# Substitutions at a nanobody's interface with YjcQ

The target was the YjcQ protein from Coriobacteriia, or possibly one domain of it: MARDDMHVIMYTILKYLYECLKSGIDPDPLKFSAEALGINERYWTAIVADLANRGYIRGVVVVHKPSGDVVQVVNPSVTIEGVEFMMENSMMQKALDFVKEAKSAIPFV

The starting binder was a 118-residue nanobody: EVQLVESGGGVVQPGGSLRLSCAASGFTLRFYLMAWYRQAAGIERELIASITDDGDTKYVDSVKGRFTISRDNSENTMYLQMNSLRAEDTGLYYCARIRILFPIELYWGQGTLVTVSS

Modelled complex:
């Protein structure tokens, strides 16, 4: 599984929003921006729009233009459906394992 | 602006204890992988302890059982409790914020000096 795999990106977004929800902390959109996730804007837009369309996140406005979709993040949050997807989907579990292994591999200075 | 400020270093006898602090500003510490590194004179910085955003900790063998990394999310501060200090623990201690996967980045503090001498 690669660092820019769609499921890794989806998991990272859902996990961050869920932790913010549990902690009572307002999510910072810059924490999960395309730049923060190391992916291009069109890929990021497609992923975030799909998460919103599936009802896994809210607080995101998708504007459909002839040049492509534009996503505005206003007050993002994860839904119950998004939490269930993150916790029960087999590809989300593989993404979790990938991220957990990466965290255990502390970079050499 | 991201900042890490270490404190709590000093001079201590062998067998003594110190508690280092790393105050974070410009970001919420609990969402990041954090670590302590140390640098003895003439040696490259070495990783000694880490704590993940999920709270999982790791230590290098030379400090296991003697050092404890922890954090206090309400104070946005990470700690290193150092017990049973030895002369070889002498050096500059740095806290670091580590970003993995996207690309790898390290943010460093200024360091705090620990001297273990008889």
């Amino acid at each position: 599984m690669a660092r820019d795999d769609m499921h890794v990106i989806m998991y990272t977004i859902l996990k961050y929003l869920y932790e913010c929800l549990k902690s009572g902390i307002d999510p910072d959109p810059l924490k999960f921006s395309a730049e923060a996730l190391g992916i291009n804007e069109r890929y990021w837009t497609a992923i975030v729009a799909d998460l919103a369309n599936r009802g896994y996140i809210r607080g995101v406005v998708v504007v459909h233009k002839p040049s492509g979709d534009v996503v505005q993040v206003v007050n993002p949050s994860v839904t119950i459906e998004g939490v269930e997807f993150m916790m029960e989907n087999s590809m989300m579990q593989k993404a979790l394992d990938f991220v957990k292994e990466a965290k255990s591999a502390i970079p050499f200075v | 602006e991201v900042q890490l400020v270490e404190s709590g270093g000093g001079v201590v006898q062998p067998g003594g204890s110190l508690r280092l602090s790393c105050a974070a500003s410009g970001f919420t510490l609990r969402f990041y992988l954090m670590a302590w590194y140390r640098q003895a004179a003439g040696i490259e910085r070495e990783l000694i302890a880490s704590i993940t955003d999920d709270g999982d900790t790791k230590y290098v063998d030379s400090v296991k059982g003697r050092f404890t990394i922890s954090r206090d999310n309400s104070e946005n501060t990470m700690y290193l409790q150092m017990n049973s200090l030895r002369a070889e623990d002498t050096g500059l201690y740095y806290c670091a914020r580590i970003r993995i996967l996207f690309p790898i980045e390290l943010y460093w503090g200024q360091g705090t000096l620990v001297t273990v001498s008889s």

The site was mostly helical. The binder's CDR1 loop sat against target Tyr16, Glu19 and their neighbors, CDR2 faced target Lys15 and Lys103, and CDR3 reached both Leu37 and Ala102 of the target. The framework met the target's C-terminal end. Numbering is sequential along each chain and follows no antibody scheme.

All structures, and all judgments of whether binding rose or fell, were computed rather than measured. Each mutant was built on the best design so far, called the reference, and its substitutions were discarded unless it became the new reference.

## CDR3 and the two ends of the target

The first mutant changed Ile100 to Leu and Phe102 to Arg. The isoleucine had rested against target Ala102 and Lys103, the phenylalanine against target Leu37 and Gly38. Predicted engagement with the target intensified, and this became the reference.

Leu100 kept the old packing and added a backbone hydrogen bond to target Arg3, while Arg102 lay against Arg3 despite their like charges. Binder Arg99 gained a salt bridge to target Glu35, though some framework and CDR2 contacts disappeared. The loop may have settled better, but neither substitution could be credited alone.

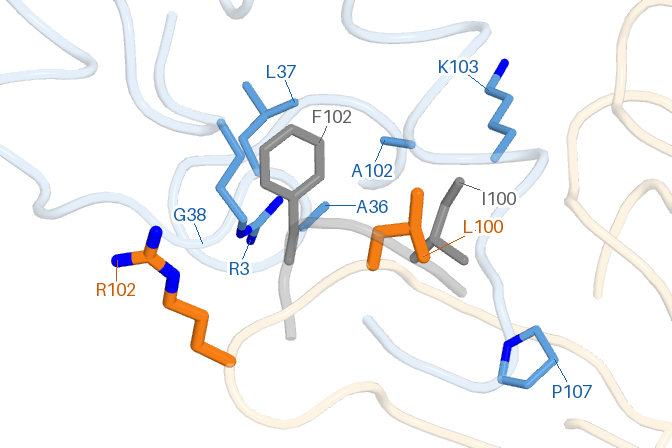
Ile100 to Leu and Phe102 to Arg near target Arg3, Leu37, Ala102 and Lys103, with old side chains gray, new ones orange and target residues blue. These views use one predicted model apiece and draw its polar contacts as dashes; only those that persist from model to model count as bonds in the text.

Leu106 to Lys replaced a CDR3 residue with no lasting target contact. For predicted binding, it was detrimental. The lysine hydrogen-bonded to the backbone of target Val109, but binder Leu100 lost its bond to target Arg3, possibly a poor trade.

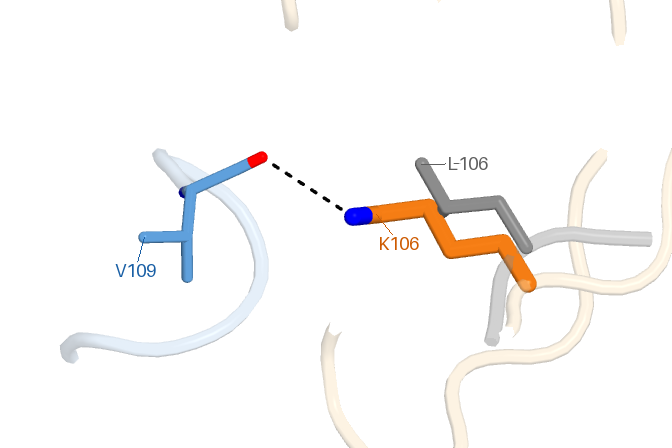
Leu106 to Lys beside target Val109.

## Around target Lys103, Ile106 and Lys31

Leu33 to Pro, Thr52 to Ser and Glu105 to Tyr came together. The leucine had touched target Lys103 and Ile106, the threonine had touched Lys103, and the glutamate had sat near target Glu35. Modelled binding was far weaker than in the reference, and no reliable pose emerged. Proline may have distorted CDR1, though its effect was not isolated.

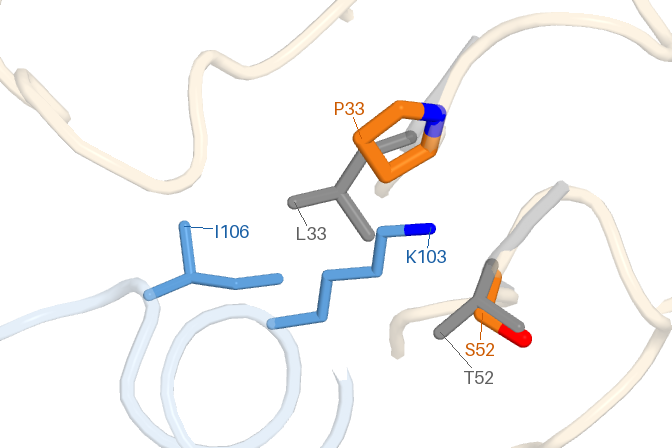
Leu33 to Pro and Thr52 to Ser, overlaid on the reference pose near target Lys103 and Ile106.

Tyr32 to Glu removed a CDR1 ring that lay against target Lys31. Introduced into the reference, it produced a predicted loss in binding. Glu32 formed a salt bridge with that lysine, but an exposed ion pair competes with water and may have been worth less than the aromatic packing.

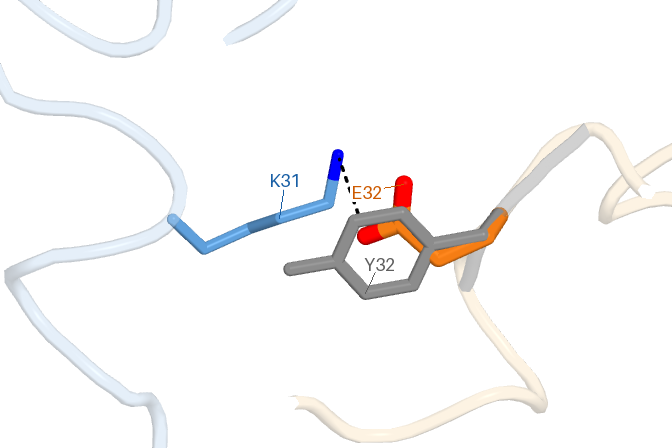
Tyr32 to Glu beside target Lys31.

Lys58 to Gln, in CDR2, was paired with Leu100 to Asp. The lysine had touched target Ser104, and the leucine target Arg3, Ala102 and Lys103. This mutant was expected to bind far less tightly. Its placement was uncertain, and putting a carboxylate where a hydrophobic side chain had packed was one plausible cause.

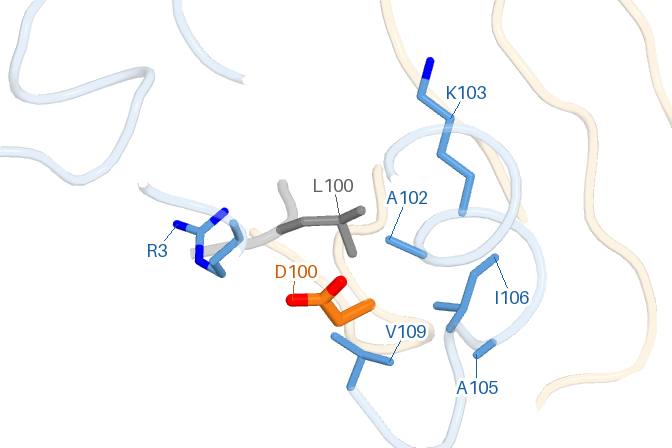
Leu100 to Asp, overlaid on the reference pose near target Arg3, Ala102 and Lys103.

## Target Glu35 and Ile106

Leu33 to Asp and Arg99 to Gly changed, respectively, a contact with target Lys103 and Ile106 and the salt bridge to target Glu35. Predicted engagement faded sharply, leaving no dependable pose. Charge beside the target's isoleucine, or a floppier CDR3, could have been responsible.

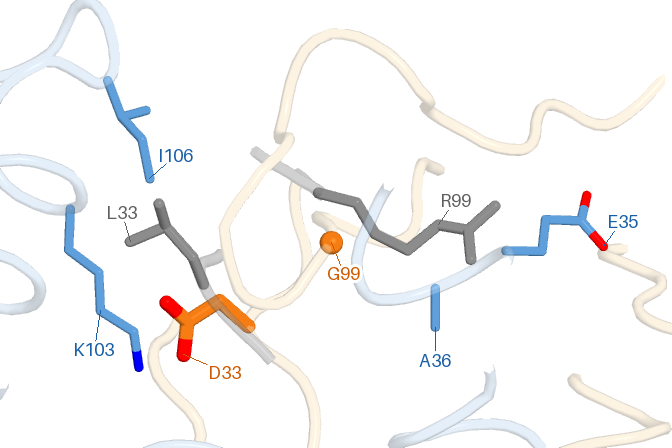
Leu33 to Asp and Arg99 to Gly near target Glu35, Lys103 and Ile106.

Ile98 to Gln, at a CDR3 contact with target Ile106, was then combined with Arg99 to Gly, at the bridge to target Glu35. The pair was predicted to be highly detrimental. No trustworthy complex emerged, perhaps because the loop lost nonpolar packing and gained flexibility at once.

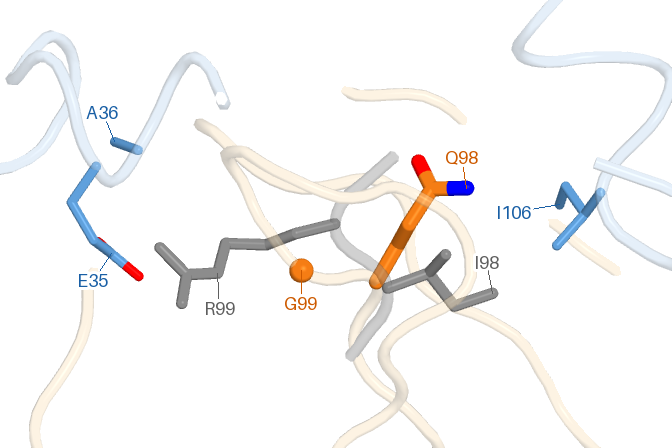
Ile98 to Gln and Arg99 to Gly, overlaid on the reference pose near target Glu35, Ala36 and Ile106.

The next mutant carried Ser50 to Arg, Arg99 to Ser and Leu101 to Ile. Ser50, in CDR2, had grazed target Ile106, Arg99 had paired with target Glu35, and Leu101 had brushed target Arg3 and Glu35 through Gly38. Computed binding was weaker than in the reference.

Arg50 reached target Phe108 and the backbone of Lys103, and Ile101 engaged target Arg3 and Leu37. However, Ser99 found no steady partner, and binder Asp54 exchanged its bridge to target Lys15 for one to Lys103. The added contacts apparently did not repay the losses.

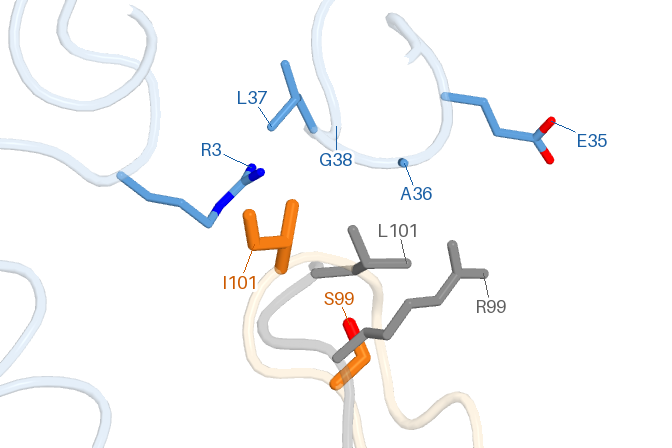
Leu101 to Ile and Arg99 to Ser near target Arg3, Glu35 and Leu37.

## The CDR2 aspartates

Asp54 to Tyr, Arg99 to Met and Leu100 to Glu replaced the salt-bridge partners of target Lys15 and Glu35, plus the leucine against target Ala102 and Lys103. Together they produced a large predicted loss in binding. With no credible pose, the damage could not be apportioned.

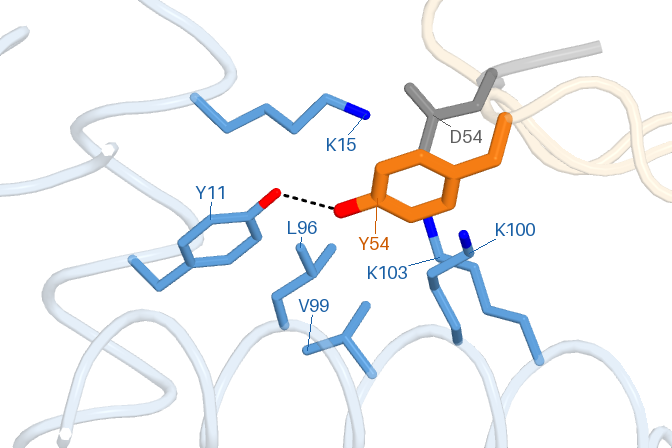
Asp54 to Tyr in the triple mutant, near target Tyr11, Lys15 and Lys103.

Asp54 to Tyr was also tried alone. The aspartate had paired with target Lys15 while sitting near the like-charged target Glu19. The mutant was expected to bind much less tightly and could not be placed reliably. This suggested that a small acid by the lysine was worth the nearby repulsion, or that tyrosine was too bulky.

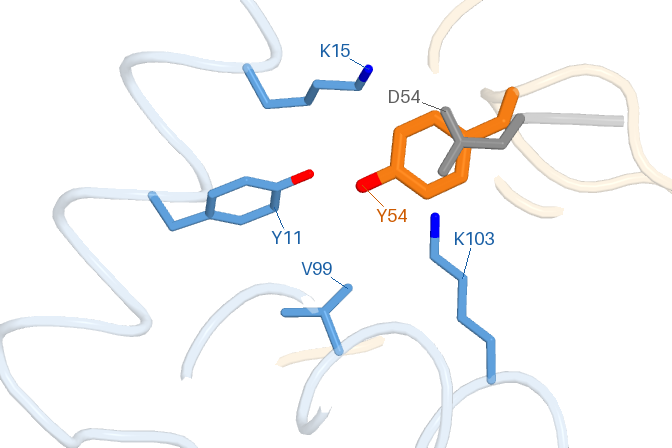
Asp54 to Tyr near target Tyr11, Lys15, Val99 and Lys103.

Asp53 to Asn came with Ile104 to Tyr in CDR3. The aspartate had bridged to target Lys103, whereas the isoleucine had only skimmed target Val109. Modelled engagement fell steeply, and the pose was unresolved. Either the missing charge or the added bulk could have explained it.

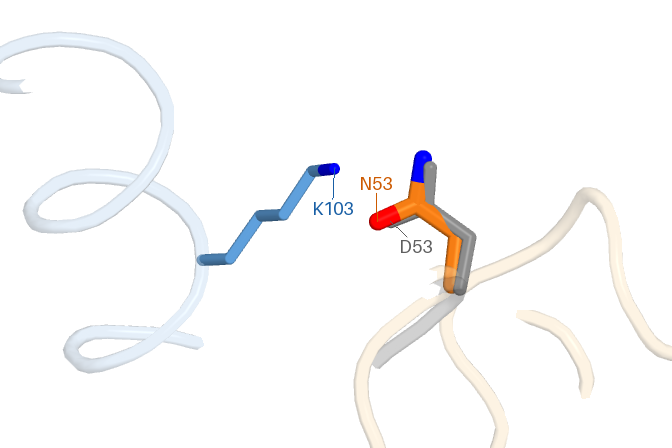
Asp53 to Asn, overlaid on the reference pose beside target Lys103.

## CDR1 and the middle of CDR3

Arg30 to Ser, Leu33 to Tyr and Asp56 to Glu followed. The arginine had formed a salt bridge with target Glu19 and a hydrogen bond with Ser23. The leucine had leaned on target Lys103 and Ile106, and the CDR2 aspartate had scarcely reached target Lys100. The set was strongly detrimental to predicted binding. No convincing pose remained, with lost polar anchoring and crowding at binder position 33 both possible causes.

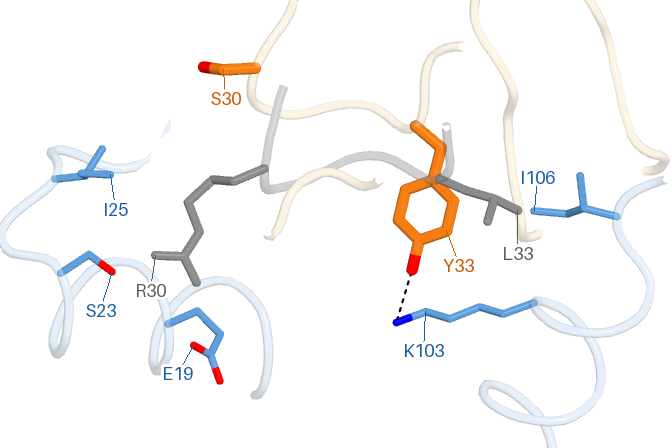
Leu33 to Tyr and Arg30 to Ser near target Glu19, Ser23, Lys103 and Ile106.

Leu101 to Val shortened a side chain in light contact with target Arg3 and Glu35 through Gly38. Predicted binding was far weaker than in the reference, with no secure placement. Such faint contacts did not explain so large an effect, although leucine's reach may have mattered.

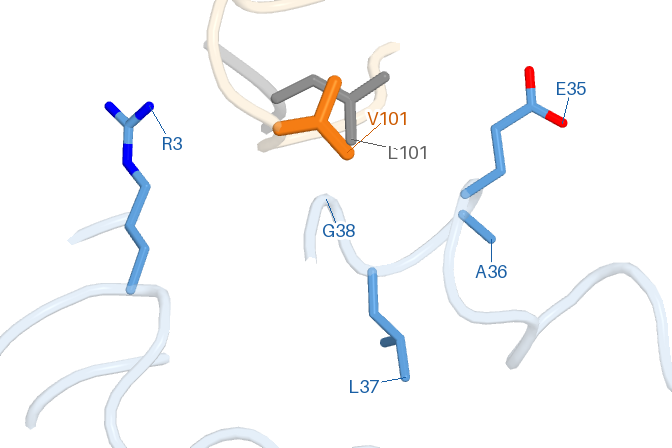
Leu101 to Val near target Arg3 and Glu35 through Gly38.

Lys58 to Asn, Ile98 to Gln and Arg99 to Gly altered the partners of target Ser104, Ile106 and Glu35, respectively. They produced a large computed loss in binding and no usable pose. The two CDR3 substitutions had already fared similarly as a pair, so this said little about binder position 58.

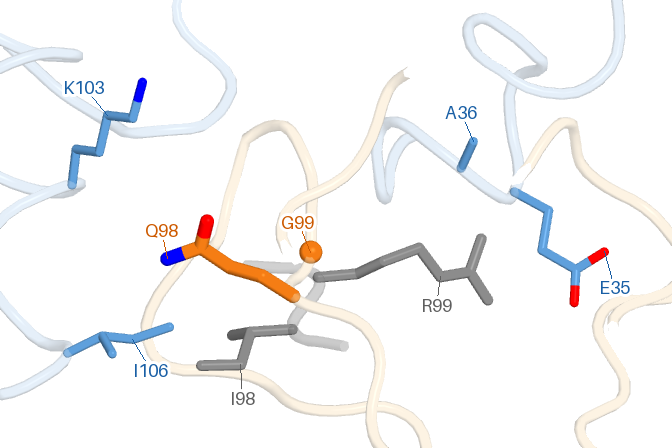
Ile98 to Gln and Arg99 to Gly near target Glu35, Lys103 and Ile106.

Tyr32 to Arg, Leu33 to Gln and Arg102 to Gly replaced side chains lying against target Lys31, against Lys103 and Ile106, and against Arg3, respectively. The binder was expected to hold far less tightly, and its position was uncertain. Repulsion from target Lys31, lost nonpolar packing and a looser loop were all candidates.

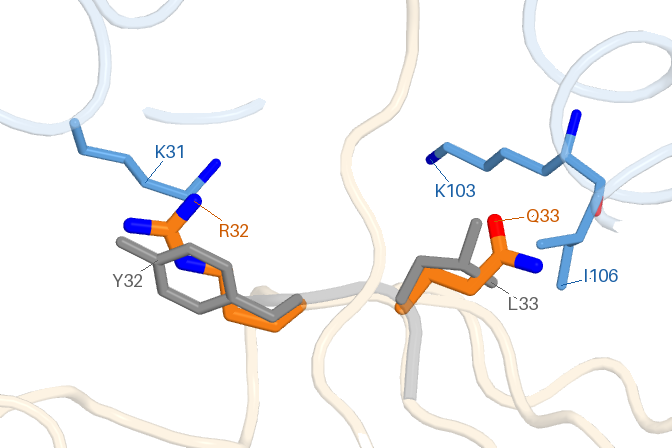
Tyr32 to Arg and Leu33 to Gln, overlaid on the reference pose near target Lys31, Lys103 and Ile106.

## Polar side chains facing target Glu35 and Lys103

Arg99 to Asn changed only the salt-bridge partner of target Glu35. Predicted engagement strengthened, and the substitution joined Leu100 and Arg102 in the reference.

Asn99 hydrogen-bonded to the backbone of target Ala36, and binder Leu101 now nestled against target Arg3, Thr12 and Leu37. The shorter side chain probably let the loop sit closer while still anchoring it. The salt bridge was evidently replaceable, and since glycine, serine and methionine had always come with other substitutions, their own effects stayed unknown.

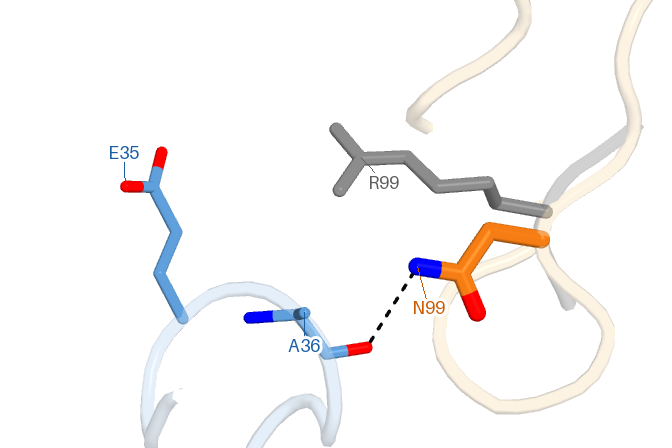
Arg99 to Asn beside target Glu35 and Ala36.

Thr52 to Ser removed a methyl group from a CDR2 residue resting on target Lys103. For modelled binding, this was detrimental. Serine hardly reached the lysine, and binder Lys58 lost a hydrogen bond to the backbone of target Ser104. Those losses seemingly outweighed a new bond from binder Arg102 to the backbone of target Glu35.

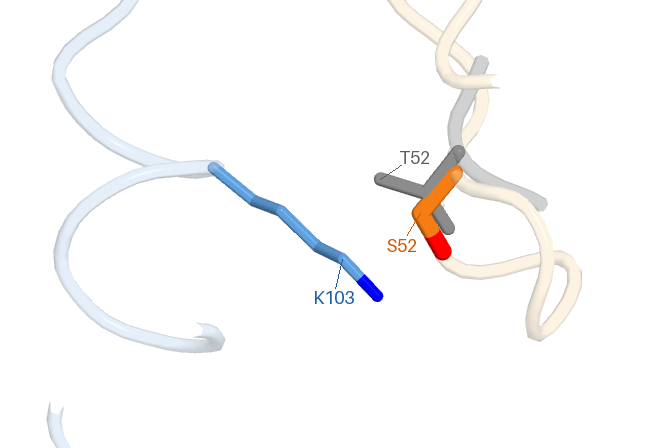
Thr52 to Ser beside target Lys103.

## The target's C-terminal residues

Leu100 to Gly and Pro103 to Arg changed two CDR3 residues, the first against target Ala102 and Lys103, the second against target Arg3. Computed binding was much weaker than in the reference.

Arg103 contacted target Ile106 and bonded to the backbones of Pro107 and Val109, but Gly100 merely grazed target Ile106. Binder Asn99 lost target Ala36, and binder Leu101 lost target Thr12 and Leu37. Adding a glycine while removing a proline probably reshaped the loop.

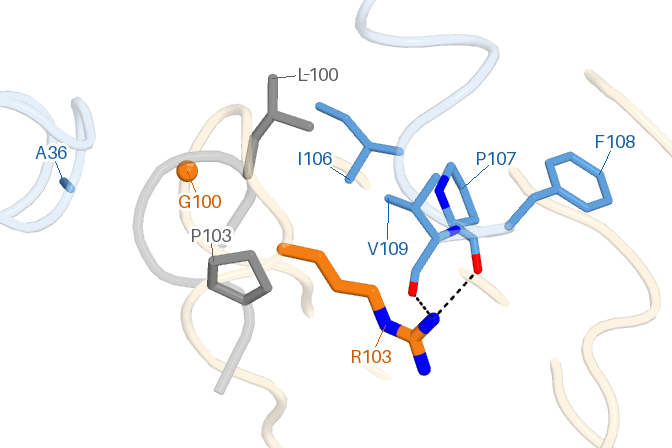
Leu100 to Gly and Pro103 to Arg near target Ala36 and Ile106 through Val109, with the old binder overlaid on the new pose.

Lys58 to Asp, Ile104 to Gly and Leu106 to Lys were made together. Only Lys58 had held a steady contact, its bond to the backbone of target Ser104. The combination produced a predicted gain in binding and became the reference.

Asp58 and Gly104 had no lasting partners, while Lys106 again bonded to the backbone of target Val109. Binder Leu33 and Ile98 gained packing against target Pro107, and binder Val60 against target Phe108, suggesting a snugger fit. Because Leu106 to Lys alone had hurt an earlier reference, the gain probably depended on its companions or on Asn99.

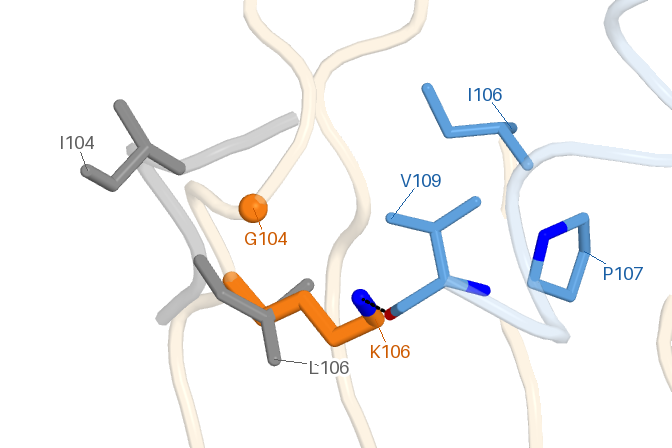
Leu106 to Lys and Ile104 to Gly near target Ile106, Pro107 and Val109.

## The whole interface

The best design carried Lys58 to Asp, Arg99 to Asn, Ile100 to Leu, Phe102 to Arg, Ile104 to Gly and Leu106 to Lys. It had a confidently modelled interface and was predicted to bind far better than the start.

Its sequence was: EVQLVESGGGVVQPGGSLRLSCAASGFTLRFYLMAWYRQAAGIERELIASITDDGDTDYVDSVKGRFTISRDNSENTMYLQMNSLRAEDTGLYYCARINLLRPGEKYWGQGTLVTVSS

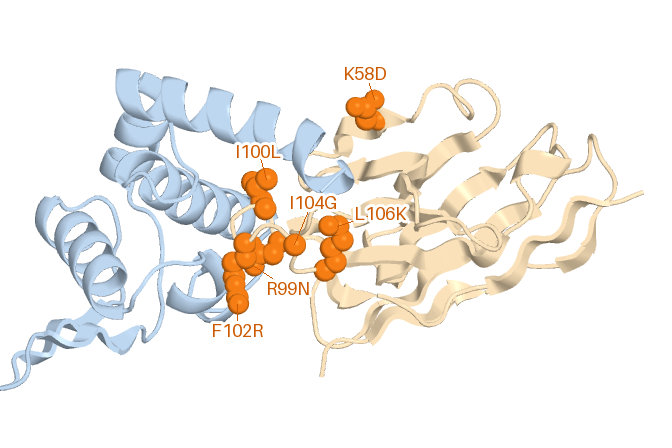
The final complex, with the target pale blue, the binder pale orange and side chains that differ from the start as orange spheres.

The predictions favored a binder that surrounded target Lys103 with packing from Leu33, Thr52 and Leu100 and negative charge from Asp53 and Asp54, the latter also pairing with target Lys15. In CDR1, they preferred tyrosine to glutamate against target Lys31. Binder Arg30 held target Glu19 and Ser23, and binder Phe31 covered target Tyr16 and Ile25, though neither was tested alone.

In CDR3, they favored the short, polar Asn99 at the backbone of target Ala36 and leucine's reach at position 101, with binder Arg102 ending up paired with target Glu35. Hydrophobic binder residues Leu47, Val60 and Ile98 covered target Ile106 through Phe108, while binder Tyr37 and Lys106 bonded to the nearby target backbone.

The predictions argued against trimming binder Thr52 or Leu101, putting tyrosine in place of Asp54, and using combinations that made position 33, 98 or 100 polar or charged. They also disfavored new hydrogen bonds or salt bridges that came at the expense of existing packing.